# A minibinder against a bacterial GFA family protein

The surface that this binder covers, on a bacterial protein of the GFA family, consists mostly of strands and loops. It mixes aromatic and aliphatic side chains with polar and charged ones. The binder is a helical miniprotein of 85 residues.

Target sequence: MAAGRCLCGGVRYEIAGELAQPIACHCSQCARTSGNFAAMAACKSEDLRLSAAETLRWYQSSENAQRGFCSRCGGNLFWKTVPGVETYVTVGTLDRPTGLRLSEHIYVGSKSDFYDLTDGLPQKHEW

Starting binder sequence: QSAMNYMFYLARRYLRDKKLPSAAERAEIRRGLEENPDKYSEDERAVLYEVLAAMETGEPAVFEEAILGPAFKEIKRKHYLAGFQ

Nothing here has been measured; all structures and effects on binding are computed predictions. Each mutant is made from the working design, the best-ranked binder up to that point, and is compared with it.

## The binder's tail and first helix

With A82->P/G83->P in place, predicted binding to the target is weaker than for the working design, here the starting sequence. Both positions lie in the binder's C-terminal loop. Neither binder can be placed reliably on the target, so there are no contacts to compare. Proline restricts the backbone and removes its amide hydrogen, which may be costly in a tail that has to adapt to a surface. The pair is set aside.

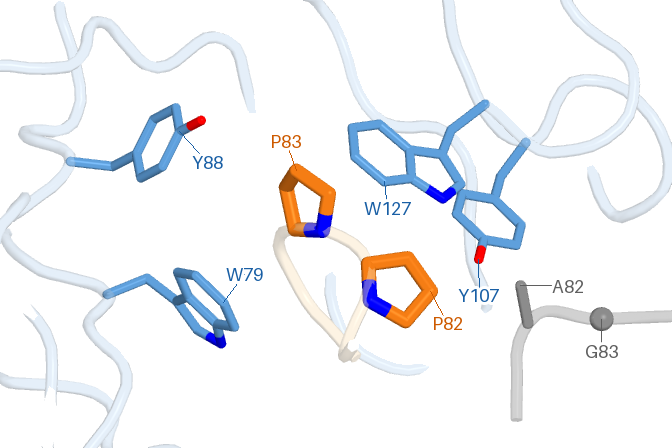
Binder substitutions A82->P/G83->P with target W79, Y88, Y107 and W127, the old binder laid onto the new pose, with old side chains gray, new ones orange and target residues blue. Throughout, dashed lines are the polar contacts of just the one model drawn; a bond that most other predictions lack is treated as absent in the text.

The R16->L/F84->I form of the binder is predicted to grip the target less tightly. It loses a positive charge from helix 1 and exchanges an aromatic ring in the tail for a branched side chain. The binding geometry is uncertain before and after, and the loss cannot be assigned to either substitution. Neither is kept.

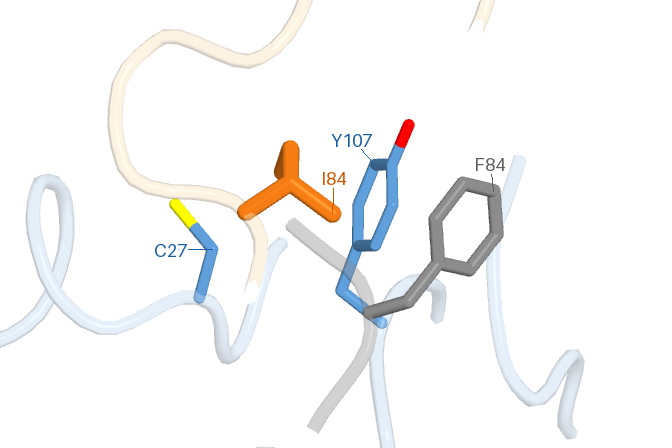
Binder substitution F84->I with target C27 and Y107, the old binder laid onto the new pose.

R12->Q on the binder brings predicted binding down relative to the working design. Glutamine keeps this helix 1 position polar, but it is shorter than arginine and uncharged. Reach or charge may therefore matter, although no dependable model of the complex is available to show why. Binder R12 stays.

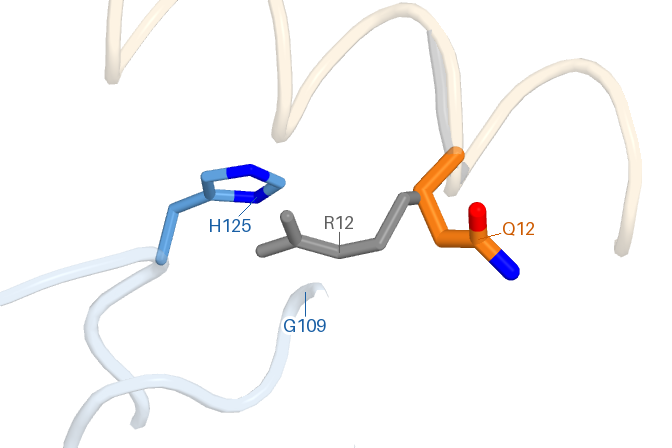
Binder substitution R12->Q with target G109 and H125, the old binder laid onto the new pose.

Owing to Y9->Q/F84->L, the complex is expected to weaken. The binder gives up two aromatic rings at once, one in helix 1 and one in the tail. Its placement remains unresolved, and either substitution could be responsible. The starting sequence remains the working design.

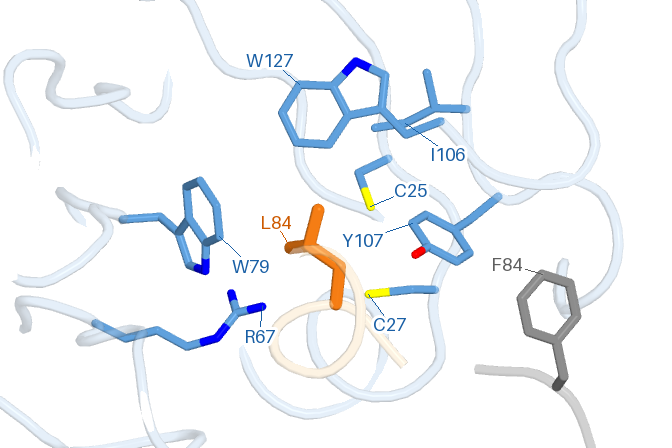
Binder substitution F84->L with target residues including C27, W79, Y107 and W127, the old binder laid onto the new pose.

Grafting A82->E onto the working design leaves its predicted grip on the target about the same. The tail appears to tolerate a larger, negative side chain here, but neither form docks in a well-defined way, so this says little about its surroundings. The substitution is not carried forward.

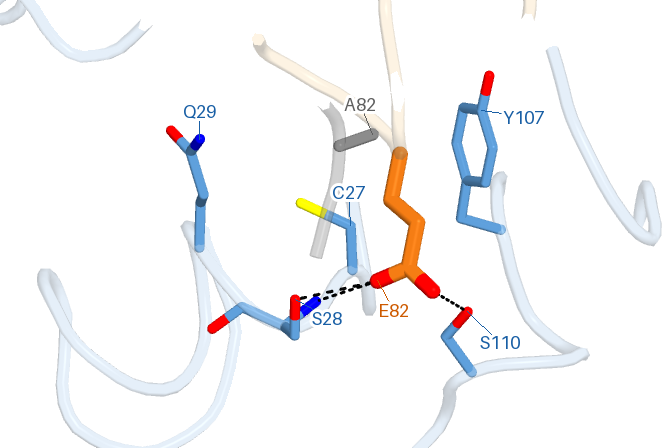
Binder substitution A82->E with target C27, S28, Q29, Y107 and S110.

## The helices in and around the binding face

The L68->Q variant is predicted to bind the target better, and it becomes the working design. The binder can now be placed on the target, yet its Q68, in helix 4, makes no consistent contact there. Direct contacts thus do not explain the gain. Replacing a hydrophobic side chain with a polar one may act indirectly, perhaps through the way the binder's helices sit together.

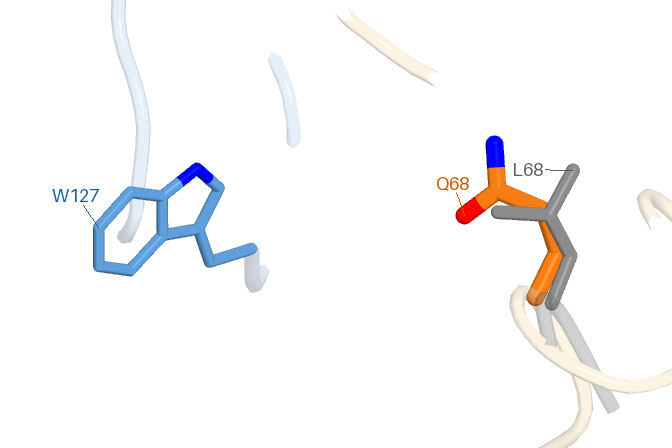
Binder substitution L68->Q with target W127.

With Y9->W/K73->D in place, computed binding is far weaker than for the working design. Before the change, binder Y9 rests against target V85 and E86, while binder K73, in helix 5, grazes target E126 and W127. Afterwards the complex has no reliable arrangement. Tryptophan may be too bulky for the tyrosine's place, and aspartate may be repelled by target E126, but the two effects cannot be separated. Both substitutions are dropped.

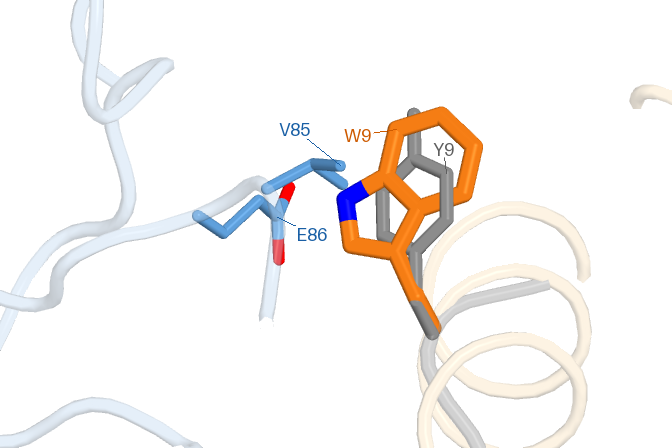
Binder substitution Y9->W with target V85 and E86, the mutant laid onto the earlier design's pose.

The R77->Y/H79->K form of the binder is predicted to grip the target more tightly, and both helix 5 substitutions are carried forward. Binder R77 only brushes target Y107 and E126, whereas the new tyrosine lies against Y107. Binder H79 contacts target N64 and makes a backbone hydrogen bond to target S62. The lysine replacing it lies along target E63 and N64, forming a salt bridge with the first and a backbone-to-backbone hydrogen bond with the second.

The neighbours adjust as well. Binder Y80 shifts from target W127 to N64, and binder L81 gains a contact with target W127 and a backbone hydrogen bond to target S62. The charge pair and the aromatic packing are both plausible sources of the gain, so the credit belongs to the substitutions jointly.

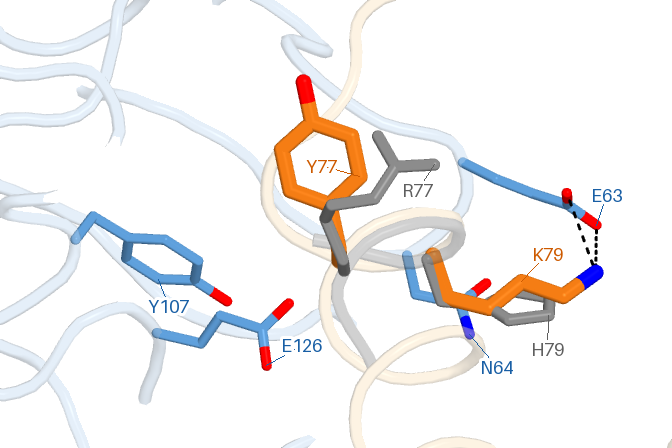
Binder substitutions R77->Y/H79->K with target E63, N64, Y107 and E126.

R12->S on the binder sends predicted binding sharply down. In the working design, binder R12 lies against target W127, though also near the like charge of target K124. Serine removes that possible repulsion, yet the mutant has no well-defined position on the target. The long side chain's contact with the indole ring is probably worth more than the repulsion costs, which also fits the earlier loss with glutamine. Arginine is retained.

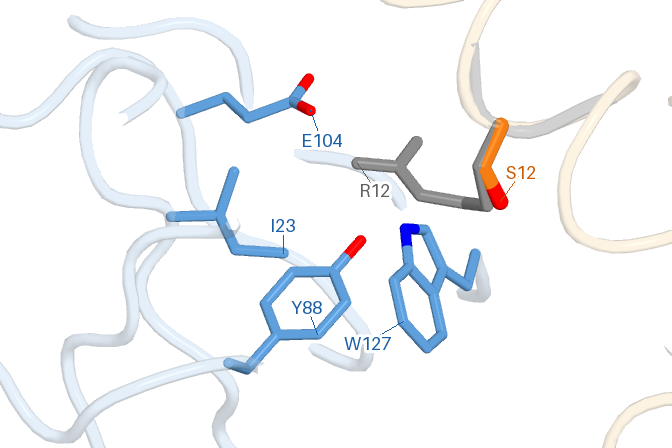
Binder substitution R12->S with target I23, Y88, E104 and W127, the mutant laid onto the earlier design's pose.

Owing to K79->Q, the modelled complex weakens greatly. Glutamine keeps the packing and backbone pairing with target N64, adds another hydrogen bond to it, and makes a backbone hydrogen bond to target S62. However, both the salt bridge and the packing with target E63 disappear. Binder Y80 and L81 also rearrange, and binder N5 loses its hydrogen bond to the backbone of target V82. Neutral hydrogen bonds appear to be a poor replacement for the charge pair, and binder K79 stays.

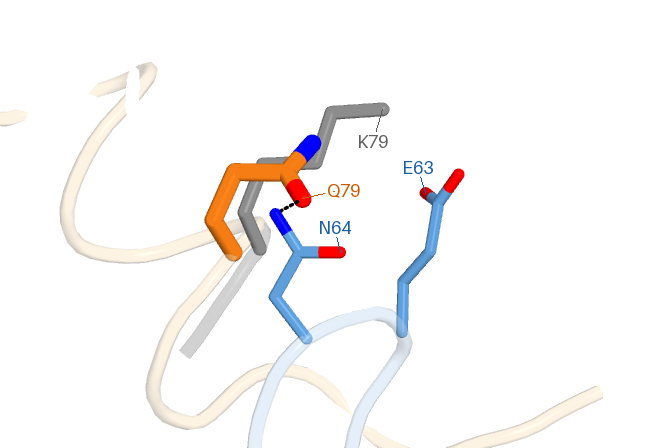
Binder substitution K79->Q with target E63 and N64.

## The contact face of helix 1

Grafting N5->H onto the working design greatly loosens its predicted grip. Binder N5 sits against target T81 and hydrogen-bonds to target N64 and to the backbone of target V82 and P83. With histidine, the binder can no longer be positioned reliably. A small amide can both donate and accept hydrogen bonds in a tight space, and the larger ring probably cannot reproduce that geometry. The mutant is discarded.

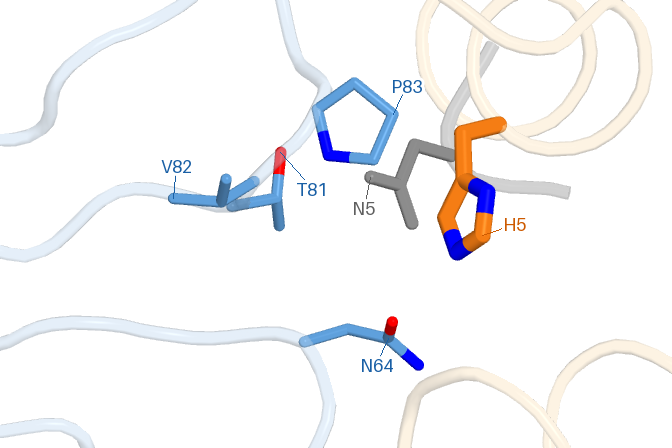
Binder substitution N5->H with target N64, T81, V82 and P83.

The Y9->F variant is predicted to bind the target far worse and is dropped. Binder Y9 lies against target V85 and E86, and removing only its hydroxyl leaves the docking uncertain. These contacts do not explain so large a loss, since phenylalanine keeps the ring. One possibility is that a polar tip suits the neighbourhood of the target's glutamate better than a bare hydrocarbon edge.

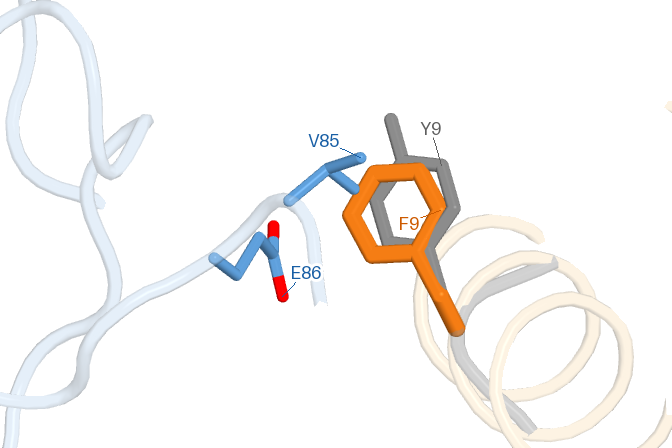
Binder substitution Y9->F with target V85 and E86, the mutant laid onto the earlier design's pose.

With R12->K in place, predicted binding is far weaker than for the working design. Arginine contacts target W127, whereas the lysine mutant yields no trustworthy complex despite having the same charge. Together with the glutamine and serine results, this points to arginine's flat guanidinium group, which can stack on rings and donate several hydrogen bonds. The working design is unchanged.

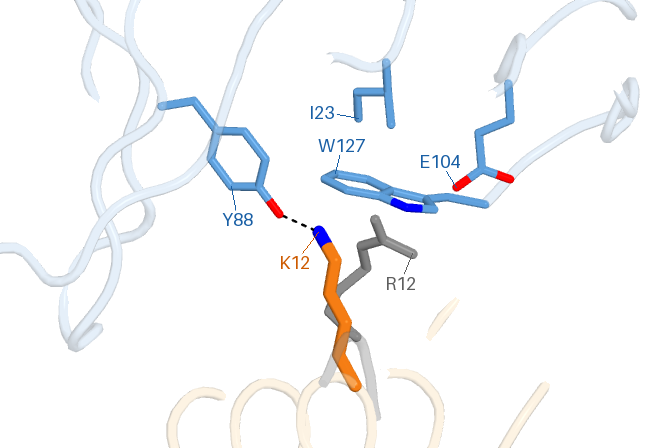
Binder substitution R12->K with target I23, Y88, E104 and W127.

The N5->D form of the binder is expected to grip the target less tightly. Aspartate touches target P83 but makes none of the asparagine's hydrogen bonds. Binder S2 also loses contact with target P83, and binder K76 loses its hydrogen bond to the backbone of target W127. Aspartate has nearly the shape of asparagine but no side-chain donor, while histidine has a donor and a different shape. The position seems to need both features, and binder N5 is kept.

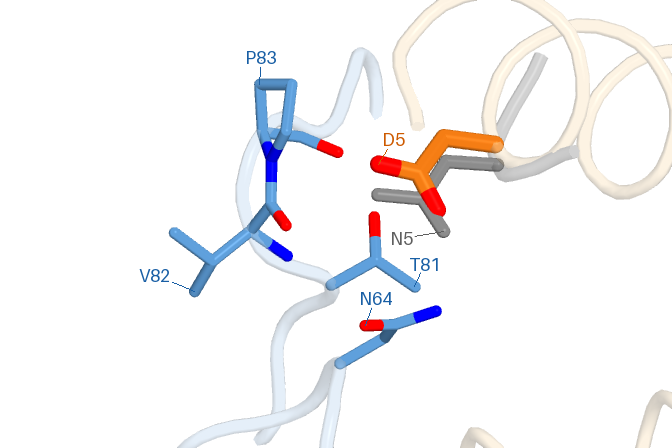
Binder substitution N5->D with target N64, T81, V82 and P83.

## Where helix 5 meets the tail

L81->V on the binder brings predicted binding up, and valine joins the working design. Leucine contacts target Y107 and W127, whereas valine contacts target C27 and Y107, preserving the backbone hydrogen bonds to target Q29 and S62. Binder F84 gains a backbone-to-backbone hydrogen bond with target S61, although binder Y77 loses its packing against target Y107. The shorter side chain may let the end of the helix and the tail settle more comfortably onto the target.

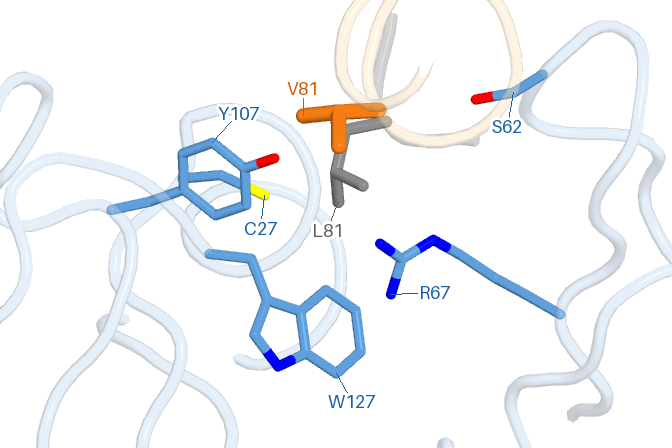
Binder substitution L81->V with target C27, S62, R67, Y107 and W127.

Owing to F84->L, the complex is predicted to strengthen, and this substitution is kept. Leucine lies against target Q60, S62 and E63, as phenylalanine does. The backbone bond to target S61 is lost, along with the contact of binder Y80 with target W79 and the backbone bond from binder A82 to target Q29. The contacts offer no clear reason for the gain, though a smaller side chain may fit this polar patch more easily. The result suggests that Y9->Q accounts for the earlier loss with Y9->Q/F84->L, but the two backgrounds differ.

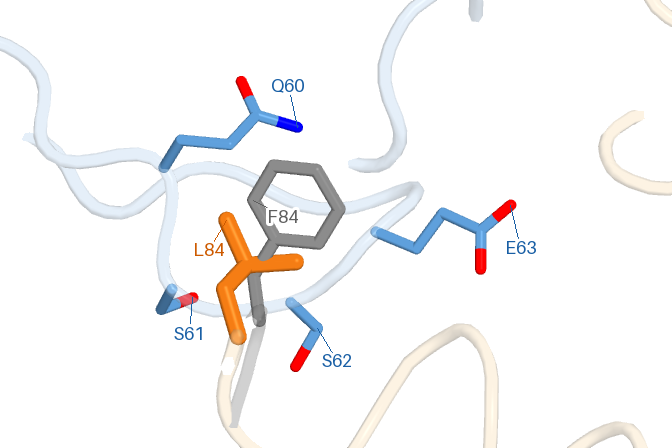
Binder substitution F84->L with target Q60, S61, S62 and E63.

## The interface as a whole

The best design of the series carries L68->Q/R77->Y/H79->K/L81->V/F84->L. Its predicted binding ranks far above that of the starting sequence, and its modelled interface is well defined.

Final binder sequence: QSAMNYMFYLARRYLRDKKLPSAAERAEIRRGLEENPDKYSEDERAVLYEVLAAMETGEPAVFEEAIQGPAFKEIKYKKYVAGLQ

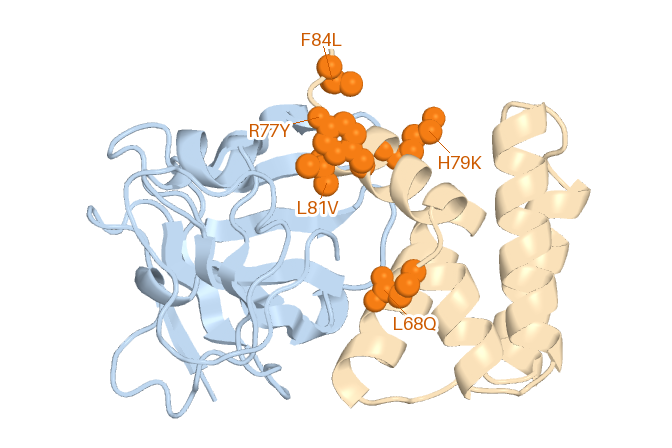
The whole final complex, with the target pale blue, the binder pale orange and the side chains that differ from the start shown as orange spheres.

The predictions favor a binder that holds this target with helix 1 and with helix 5 and its tail. On helix 1 they favor a small amide, N5, to hydrogen-bond with target N64 and the backbone of target V82 and P83, and a tyrosine, Y9, against target V85 and E86. Binder position 12 calls for arginine, which in the final model lies against target Y88 and W127, hydrogen-bonds to Y88 and forms a salt bridge with target E86. Binder R16 pairs with the same glutamate, and binder F8 adds packing against target W127, though neither is tested alone.

At the binder's other end, the predictions favor lysine at 79, paired with target E63, a compact hydrophobic valine at 81 against target C27 and Y107, and leucine at 84. Backbone hydrogen bonds from binder residues 80 to 82 tie this segment to target S62. Away from the contacts, glutamine is preferred to leucine at binder position 68. The separate value of binder Y77 remains unknown.

The changes to avoid are loss of the positive charge at binder position 79, a pair of prolines in the tail, and seemingly conservative replacements on helix 1. N5->D, Y9->F and R12->K each preserve much of the original side chain's shape or charge, and each weakens predicted binding.